A minibinder against a bacterial DUF1499 domain-containing protein

The target, a bacterial DUF1499 domain-containing protein, has this sequence: MGACPAAPKCVSSDENRPAHKVSPFEIVVPAAEAWRIVRSLVSDLPRTQIVTATSDYIHAECSSRIFGFIDDLELHLRASQGIIAVRSVARLGYSDLGVNRRRVERLRALLRGRGVIK

The starting binder, 94 residues long, has this sequence: QKKIDLNKMKNLYLKLLEKLSKKDKKELAKKLAKAEDEGTEKSLKEFFDLSKKFVRKYFGSKSKDIKEFLKFLDIFYKALVNNPDININDIFSN

Predicted structure:
């Protein structure tokens, strides 16, 4: 997953800059099980279409409900570290009004609700 | 049969977001989050009313482009109230 642009429209678990940083998803079940659940949850997110999915990577396009702006959601399974790395970024504009951070935290809540992550 | 330039409207909204003060941006983000979470007519109205207020504050209301943008926001709000799952591209196509 690439680095965030400087603009406040991107969050990533690979970022150290506080304006862009989110925690990775810390998995608490076998990695293959976590990955199947993550893929299912992402495919069921509203206005979300998976573009690429492999054994350890997902790229999905998410459109905002109100203006139809496209954001990119990326997930990377890092089984040896017991985490799923995440990045969410708006394609256009300077500011996303916090949409991408809220998307990541909503996904975190869904995964916690399934008992998949801490 | 006048076709609304959706890309122009989206670009104007992005320009608004660049001009917003820190305080105004925080207020608009709060209304957006509420509209996304609740999806009610009231929460949508609060978000679109605040958006129009900021359009007038930062761009005025005299230019033809800004008048069209305010009208676009009203049309879009009403379309979302009538069909919450509507795609913006479907509202303004053909």
């Amino acid at each position: 997953m690439g680095a965030c642009p400087a603009a406040p429209k991107c969050v990533s678990s690979d970022e150290n800059r506080p304006a862009h940083k989110v925690s990775p998803f810390e998995i608490v079940v076998p990695a293959a099980e976590a990955w199947r659940i993550v893929r299912s949850l992402v495919s069921d997110l509203p206005r979300t279409q998976i573009v690429t999915a492999t054994s350890d990577y997902i790229h999905a396009e998410c459109s905002s409900r109100i203006f139809g702006f496209i954001d990119d959601l990326e997930l990377h399974l890092r089984a040896s570290q017991g985490i799923i790395a995440v990045r969410s970024v708006a394609r256009l504009g300077y500011s996303d009004l916090g949409v991408n951070r809220r998307r990541v935290e909503r996904l975190r809540a869904l995964l916690r609700g399934r008992g998949v992550i801490k | 049969q006048k076709k609304i330039d959706l890309n122009k409207m989206k670009n104007l909204y992005l320009k608004l977001l660049e001009k917003l003060s820190k305080k105004d941006k925080k207020e608009l983000a709060k209304k957006l989050a509420k509209a996304e979470d609740e999806g009610t007519e009231k929460s949508l109205k609060e978000f679109f009313d605040l958006s129009k207020k900021f359009v007038r504050k930062y761009f005025g209301s005299k230019s033809k482009d800004i008048k069209e943008f305010l009208k676009f926001l009203d049309i879009f709000y009403k379309a979302l109230v009538n069909n919450p799952d509507i795609n913006i591209n479907d509202i303004f196509s053909n």

The site consists largely of two target loops and their flanks. One stretch presents Arg65, Ile66, Phe67 and Phe69, the other runs from Leu92 to Leu97, and a nearby helix adds Arg102 and Arg106. At the start, the binder's first helix lies across both stretches, its second covers Leu97 and pairs acidic side chains with the helical arginines, and its other three helices gather around Ile66 and Phe67.

All structures and binding effects described here are computed rather than measured. Each round makes one or two swaps in the template, the best design so far, and is judged against it.

In round 1, swapping binder isoleucine 88 to leucine brings no appreciable change in predicted engagement of the target. Either isomer rests against target Phe67 from the fifth helix, so this contact appears tolerant of where the side chain branches. The template keeps isoleucine.

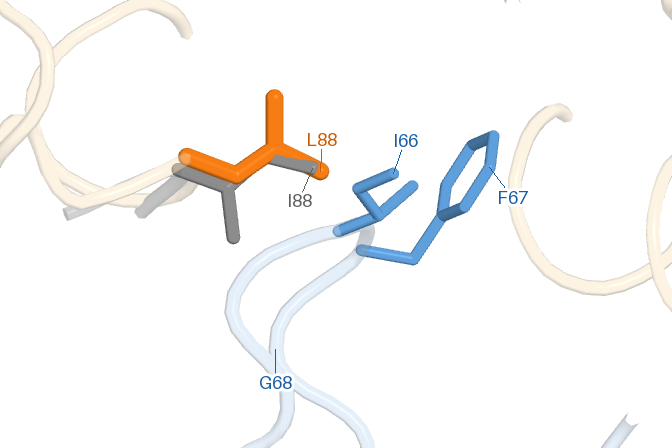
Binder isoleucine 88 to leucine, with the old side chain in gray, the new one in orange, and target Ile66, Phe67 and Gly68 in blue. In every panel, a dashed line is a polar contact in that particular model; the text follows the consensus of the predictions, so the two can differ.

In round 2, the leucine 17 to valine variant gains a great deal of predicted affinity. This first-helix position touches target Leu97 before and after, and the differences lie elsewhere. Binder Lys10 now meets target Phe67, binder Tyr13 reaches target Phe69, and binder Glu36 meets target Ser64 while losing its salt bridge to Arg102. The shorter side chain may let the helix settle more comfortably against the site. This variant becomes the template.

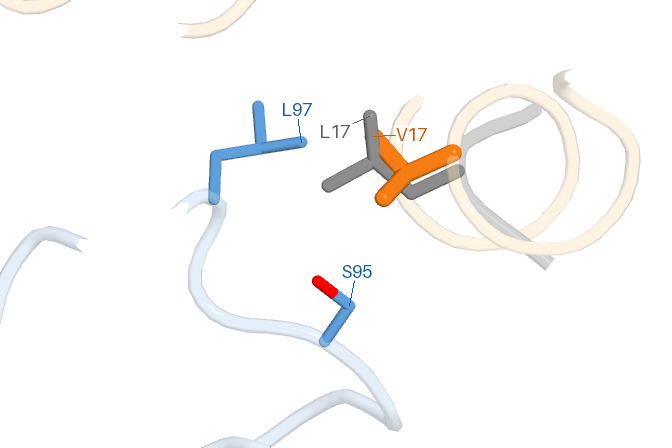
Binder leucine 17 to valine, beside target Ser95 and Leu97.

Round 3 combines lysine 25 to tryptophan with glutamate 36 to leucine, a pair predicted to be severely detrimental to binding. Both sit in the binder's second helix. In the template, Lys25 lies against target Leu97, while Glu36 forms a salt bridge with target Arg47 and hydrogen bonds to the backbone of target Arg65 and Ile66. The variant cannot be placed reliably on the target and is discarded. Leucine's side chain can make none of those polar bonds, although the bulky tryptophan may also contribute.

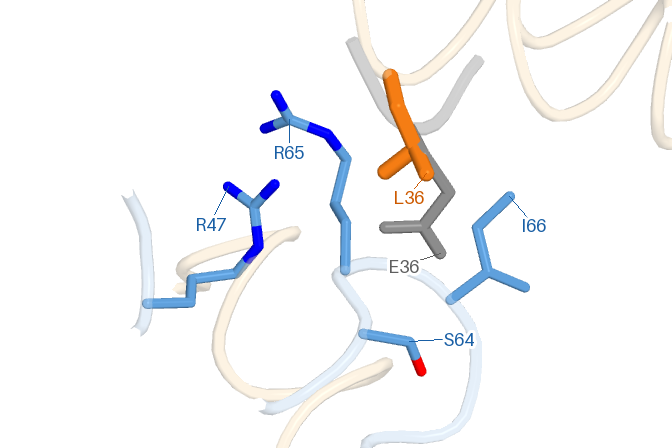
Binder glutamate 36 to leucine, laid onto the template's pose near target Arg47, Ser64, Arg65 and Ile66.

Round 4 swaps glycine 39 to phenylalanine, and predicted affinity stays about level. Glycine, in a binder loop, only grazes target Arg65, whereas the ring lies against it. Other contacts are traded: binder Glu36 regains its salt bridge to target Arg102, for example, while binder Ala35 loses a backbone hydrogen bond to target Arg65. The gains and losses may cancel, and the template is unchanged.

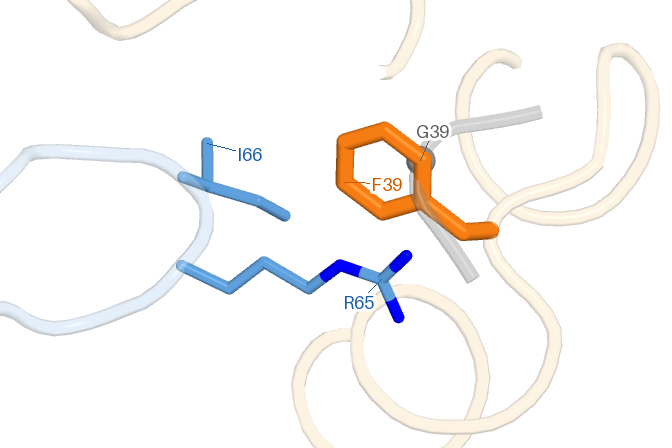
Binder glycine 39 to phenylalanine, beside target Arg65 and Ile66.

In round 5, alanine 29 to lysine and leucine 73 to isoleucine together lower predicted affinity sharply. Binder Ala29, in the second helix, sits against target Leu97, and binder Leu73, in the fourth, just brushes target Phe67. No dependable bound arrangement emerges for the variant, and it is dropped. A long, charged lysine may not fit where a methyl group meets a hydrophobic surface, or the beta-branched isoleucine may disturb its helix.

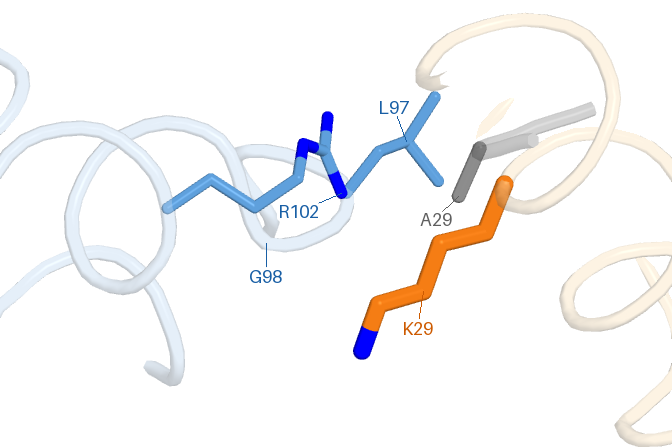
Binder alanine 29 to lysine, with target Leu97, Gly98 and Arg102.

In round 6, the computed outcome of lysine 25 to arginine is essentially no change in binding. Arginine keeps the contact with target Leu97 and extends to target Tyr94, whose ring is a natural partner for a flat guanidinium group. Binder Glu36 recovers its bridge to target Arg102, but the contacts gained in round 2 slip away. The swap is not adopted in this round.

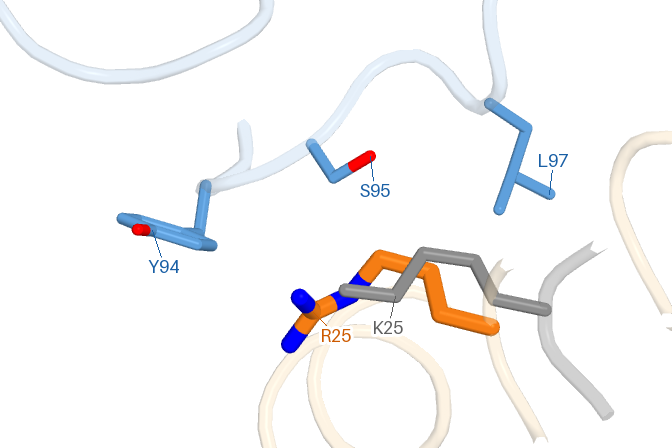
Binder lysine 25 to arginine, with target Tyr94, Ser95 and Leu97.

In round 7, the glutamate 36 to valine variant suffers a large loss of predicted affinity. It has no trustworthy placement on the target and is rejected. Valine's short, nonpolar side chain can neither pair with target Arg47 nor accept hydrogen bonds from the backbone at target Arg65 and Ile66. This lone swap isolates position 36, and it suggests that losing the glutamate could be enough to explain round 3.

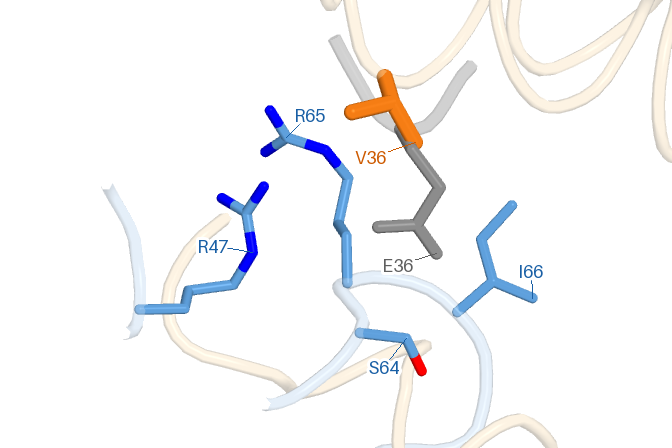
Binder glutamate 36 to valine, laid onto the template's pose near target Arg47, Ser64, Arg65 and Ile66.

Round 8 joins lysine 25 to arginine with glycine 39 to phenylalanine, and predicted affinity goes up. Binder Arg25 lies against target Tyr94 and Leu97, while binder Phe39 covers target Arg65 on the other loop. Among the accompanying shifts, binder Phe47 picks up target Phe67 and binder Glu36 bridges to target Arg102, though binder Tyr13 lets go of target Phe69. Neither swap helps alone, so the benefit may come from holding both loops at once. Both enter the template.

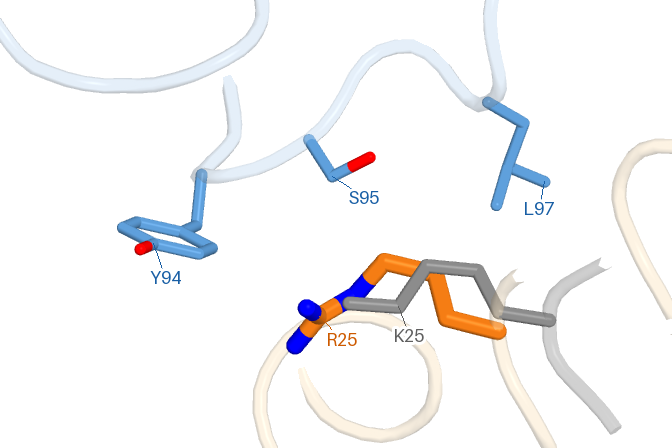
Binder lysine 25 to arginine in the paired variant, with target Tyr94, Ser95 and Leu97.

In round 9, phenylalanine 47 to glutamine with leucine 73 to valine is expected to be highly detrimental to binding. In the template, binder Phe47 reaches from the third helix to target Ile66 and Phe67, while binder Leu73 is marginal to the interface. The variant's position on the target is uncertain, and it is set aside. Putting a polar amide in a hydrophobic cluster is a plausible cause, but the smaller valine could also loosen the binder's fold.

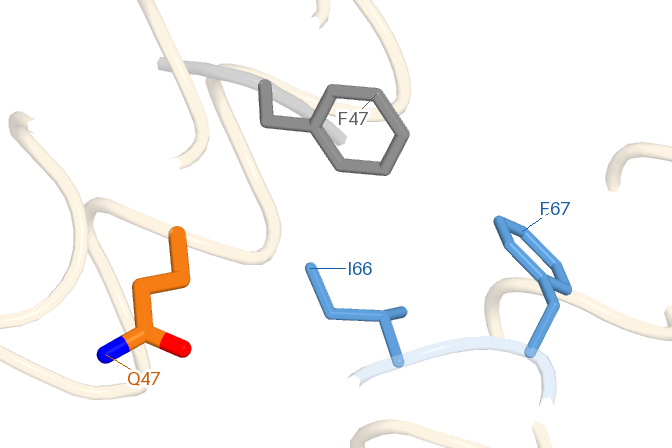
Binder phenylalanine 47 to glutamine, laid onto the template's pose beside target Ile66 and Phe67.

In round 10, serine 51 to alanine and asparagine 87 to serine together raise predicted affinity. Neither binder position, the former in the third helix and the latter in a loop, keeps a lasting contact with the target before or after. Binder Tyr13 regains target Phe69, but the contacts do little to explain the result. Alanine's preference for helices might steady the fold, though neither swap can be credited separately. Both are carried forward.

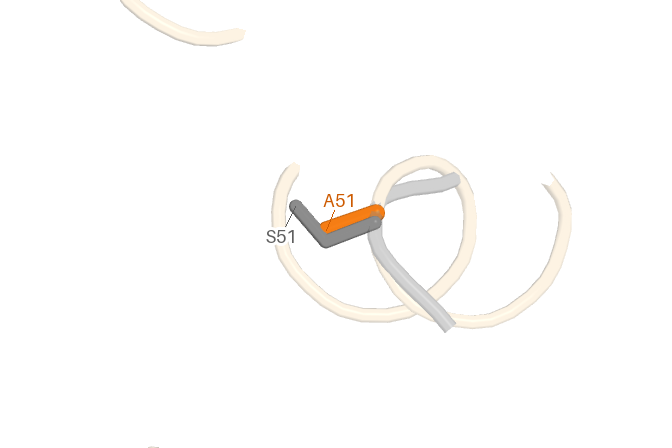
Binder serine 51 to alanine, with no target residue close enough to draw.

In round 11, tyrosine 77 to phenylalanine with isoleucine 91 to leucine makes no real difference to modelled engagement. These conservative swaps, in the binder's fourth and fifth helices, have no persistent partner on the target. Binder Phe72 loses touch with target Phe67 at no evident cost. The template stands.

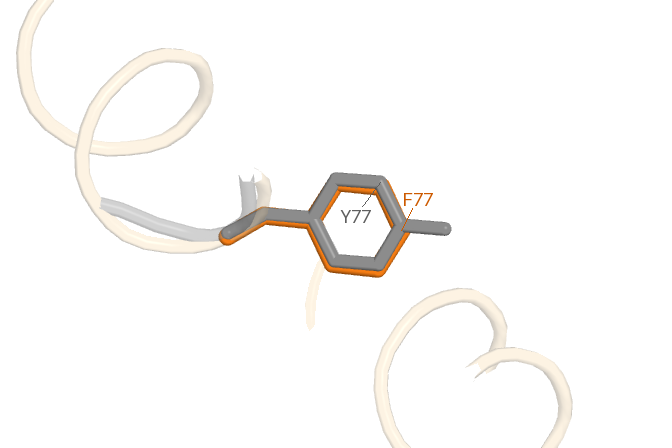
Binder tyrosine 77 to phenylalanine, with no target residue within drawing range.

In round 12, the variant carrying glutamate 18 to arginine and leucine 32 to phenylalanine loses predicted affinity. Position 18, in the first helix, touches target Tyr94 with either side chain. In the second helix, the new ring reaches target Ile66 and Val99 as well as Leu97. Nearby, however, binder Glu36 rearranges its hydrogen bonding with target Arg65 and loses its bridge to Arg102. The ring may crowd this region, or the charge reversal may be unfavorable. Neither swap is kept.

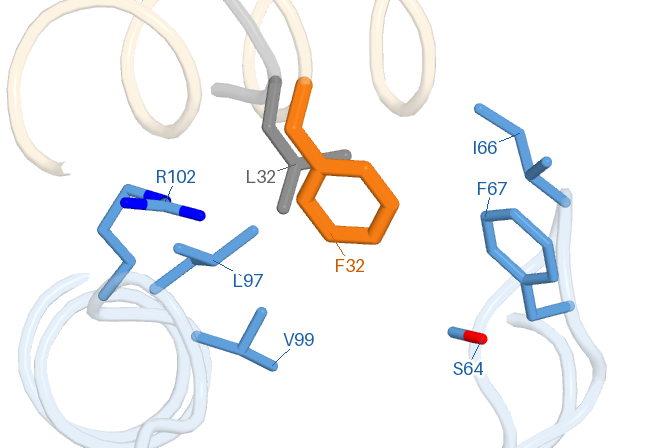
Binder leucine 32 to phenylalanine, among target Ser64, Ile66, Phe67, Leu97, Val99 and Arg102.

Round 13 pairs alanine 79 to leucine with isoleucine 91 to leucine, and computed affinity is flat. These positions, in the binder's fourth and fifth helices, do not consistently meet the target in either form, and the interface contacts stay as they are. So does the template.

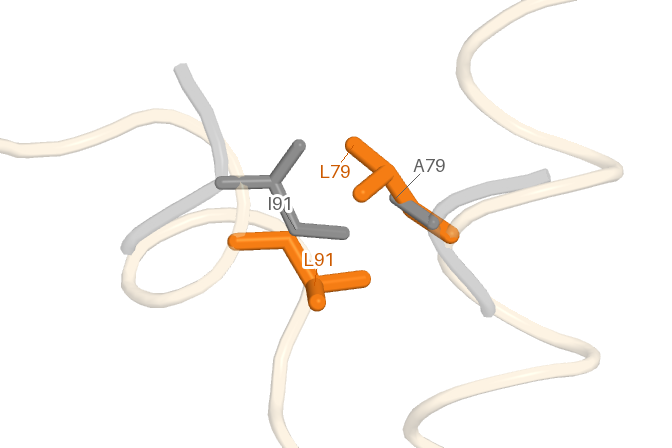
Binder alanine 79 to leucine and isoleucine 91 to leucine, with no target residue near enough to show.

In round 14, leucine 32 to methionine and alanine 33 to glutamate leave predicted affinity about where it is. In the binder's second helix, the flexible methionine preserves contact with target Leu97, and Glu33 adds salt bridges to target Arg102 and Arg106. Meanwhile binder Arg25 parts from target Tyr94, and binder Leu28 from target Leu97. Those losses, along with the cost of stripping water from charged groups, may offset the new bridges. The pair is not retained.

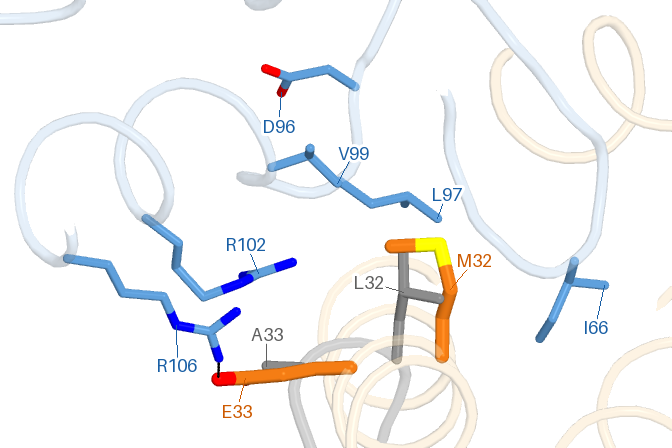
Binder leucine 32 to methionine and alanine 33 to glutamate, with target Ile66, Leu97, Val99, Arg102 and Arg106.

In round 15, isoleucine 91 to leucine alone is predicted to be neutral for binding. Neither side chain holds on to the target, and binder Phe72 again leaves target Phe67 without apparent penalty. The template keeps isoleucine.

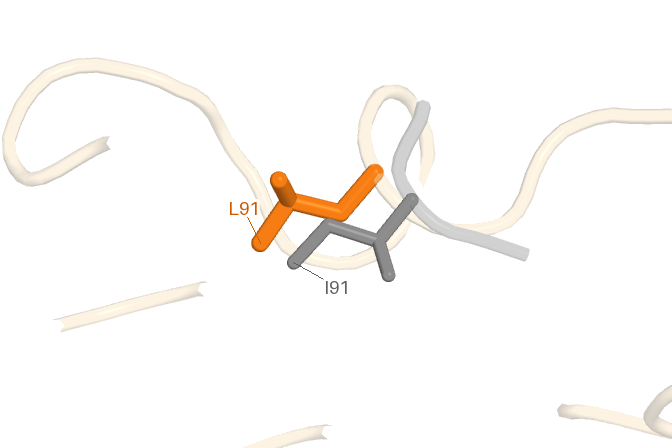
Binder isoleucine 91 to leucine, with no target residue close enough to appear.

In round 16, the outcome of tyrosine 13 to phenylalanine with phenylalanine 39 to methionine is little change in predicted binding. Binder Phe13, in the first helix, retains target Phe67 and Phe69 and adds Leu97. Binder Met39 retains target Arg65 and adds Ile66. The replacements seem to do much the same nonpolar work as the originals, and neither is adopted.

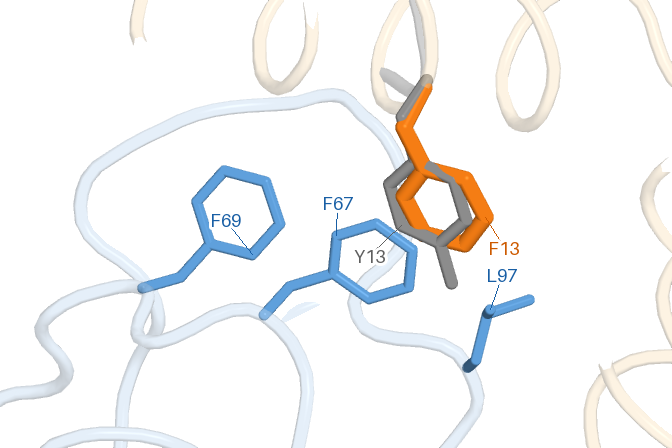
Binder tyrosine 13 to phenylalanine, beside target Phe67, Phe69 and Leu97.

In round 17, the variant with arginine 25 to tyrosine and phenylalanine 47 to leucine loses predicted affinity heavily. Binder Tyr25 gives up target Tyr94 but hydrogen bonds to target Ser95 and the backbone of Leu97 and Gly98. Binder Leu47 loses target Phe67 and only skims Ile66, and target Phe67 also loses its contact with binder Phe72 and its backbone hydrogen bond from binder Lys10. A weakened cradle around Phe67 would agree with round 9, although neither round isolates position 47. The variant is rejected.

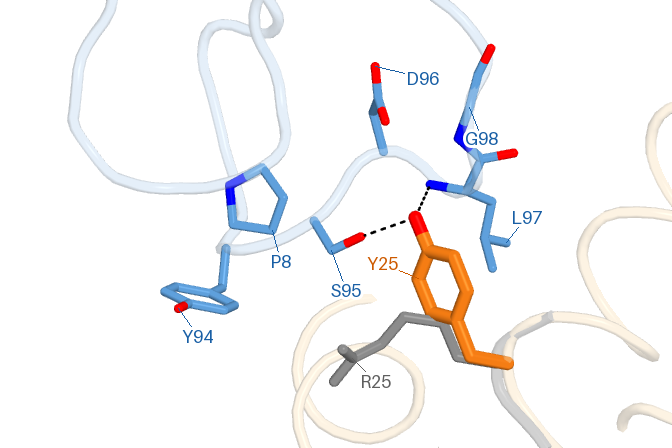
Binder arginine 25 to tyrosine, with target Pro8, Tyr94, Ser95, Asp96, Leu97 and Gly98.

The best design overall is the template from round 10. It carries leucine 17 to valine, lysine 25 to arginine, glycine 39 to phenylalanine, serine 51 to alanine and asparagine 87 to serine. It is predicted to bind far better than the starting design, and its interface is modelled with confidence.

Its sequence is: QKKIDLNKMKNLYLKLVEKLSKKDRKELAKKLAKAEDEFTEKSLKEFFDLAKKFVRKYFGSKSKDIKEFLKFLDIFYKALVNNPDISINDIFSN

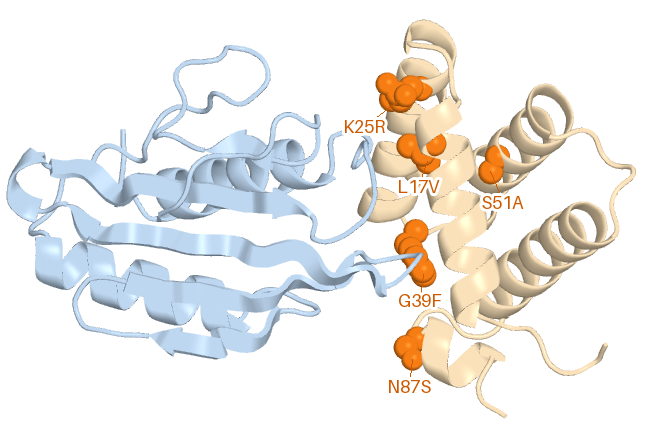
The whole final complex, with the target in pale blue, the binder in pale orange and the side chains that differ from the start as orange spheres.

The predictions favor a binder that encloses the target's hydrophobic loop residues. Binder Tyr13, Leu44, Phe47, Phe48, Phe76 and Ile88 form a largely aromatic cradle for target Ile66 and Phe67, while binder Lys10 and Leu14 cover target Phe69. Around target Leu97, the preference is for modestly sized aliphatic side chains at binder positions 17, 28, 29 and 32, with valine at 17 giving the clearest single gain.

Beside this nonpolar surface, the predictions favor glutamate at binder position 36, where it can combine hydrogen bonding at target Arg65 with a salt bridge to a nearby target arginine. Binder Arg25 and Phe39 help as a pair, as do Ala51 and Ser87 away from the interface.

The clearest thing to avoid is a nonpolar replacement for binder Glu36. On the less certain evidence of paired swaps, the predictions also disfavor removing the ring at binder position 47, placing lysine at 29, putting an aromatic side chain at 25 or 32, reversing the charge at 18, or introducing beta branching at 73. Extra salt bridges, hydrogen bonds and packing are no assurance of higher predicted affinity, especially when existing contacts give way to them.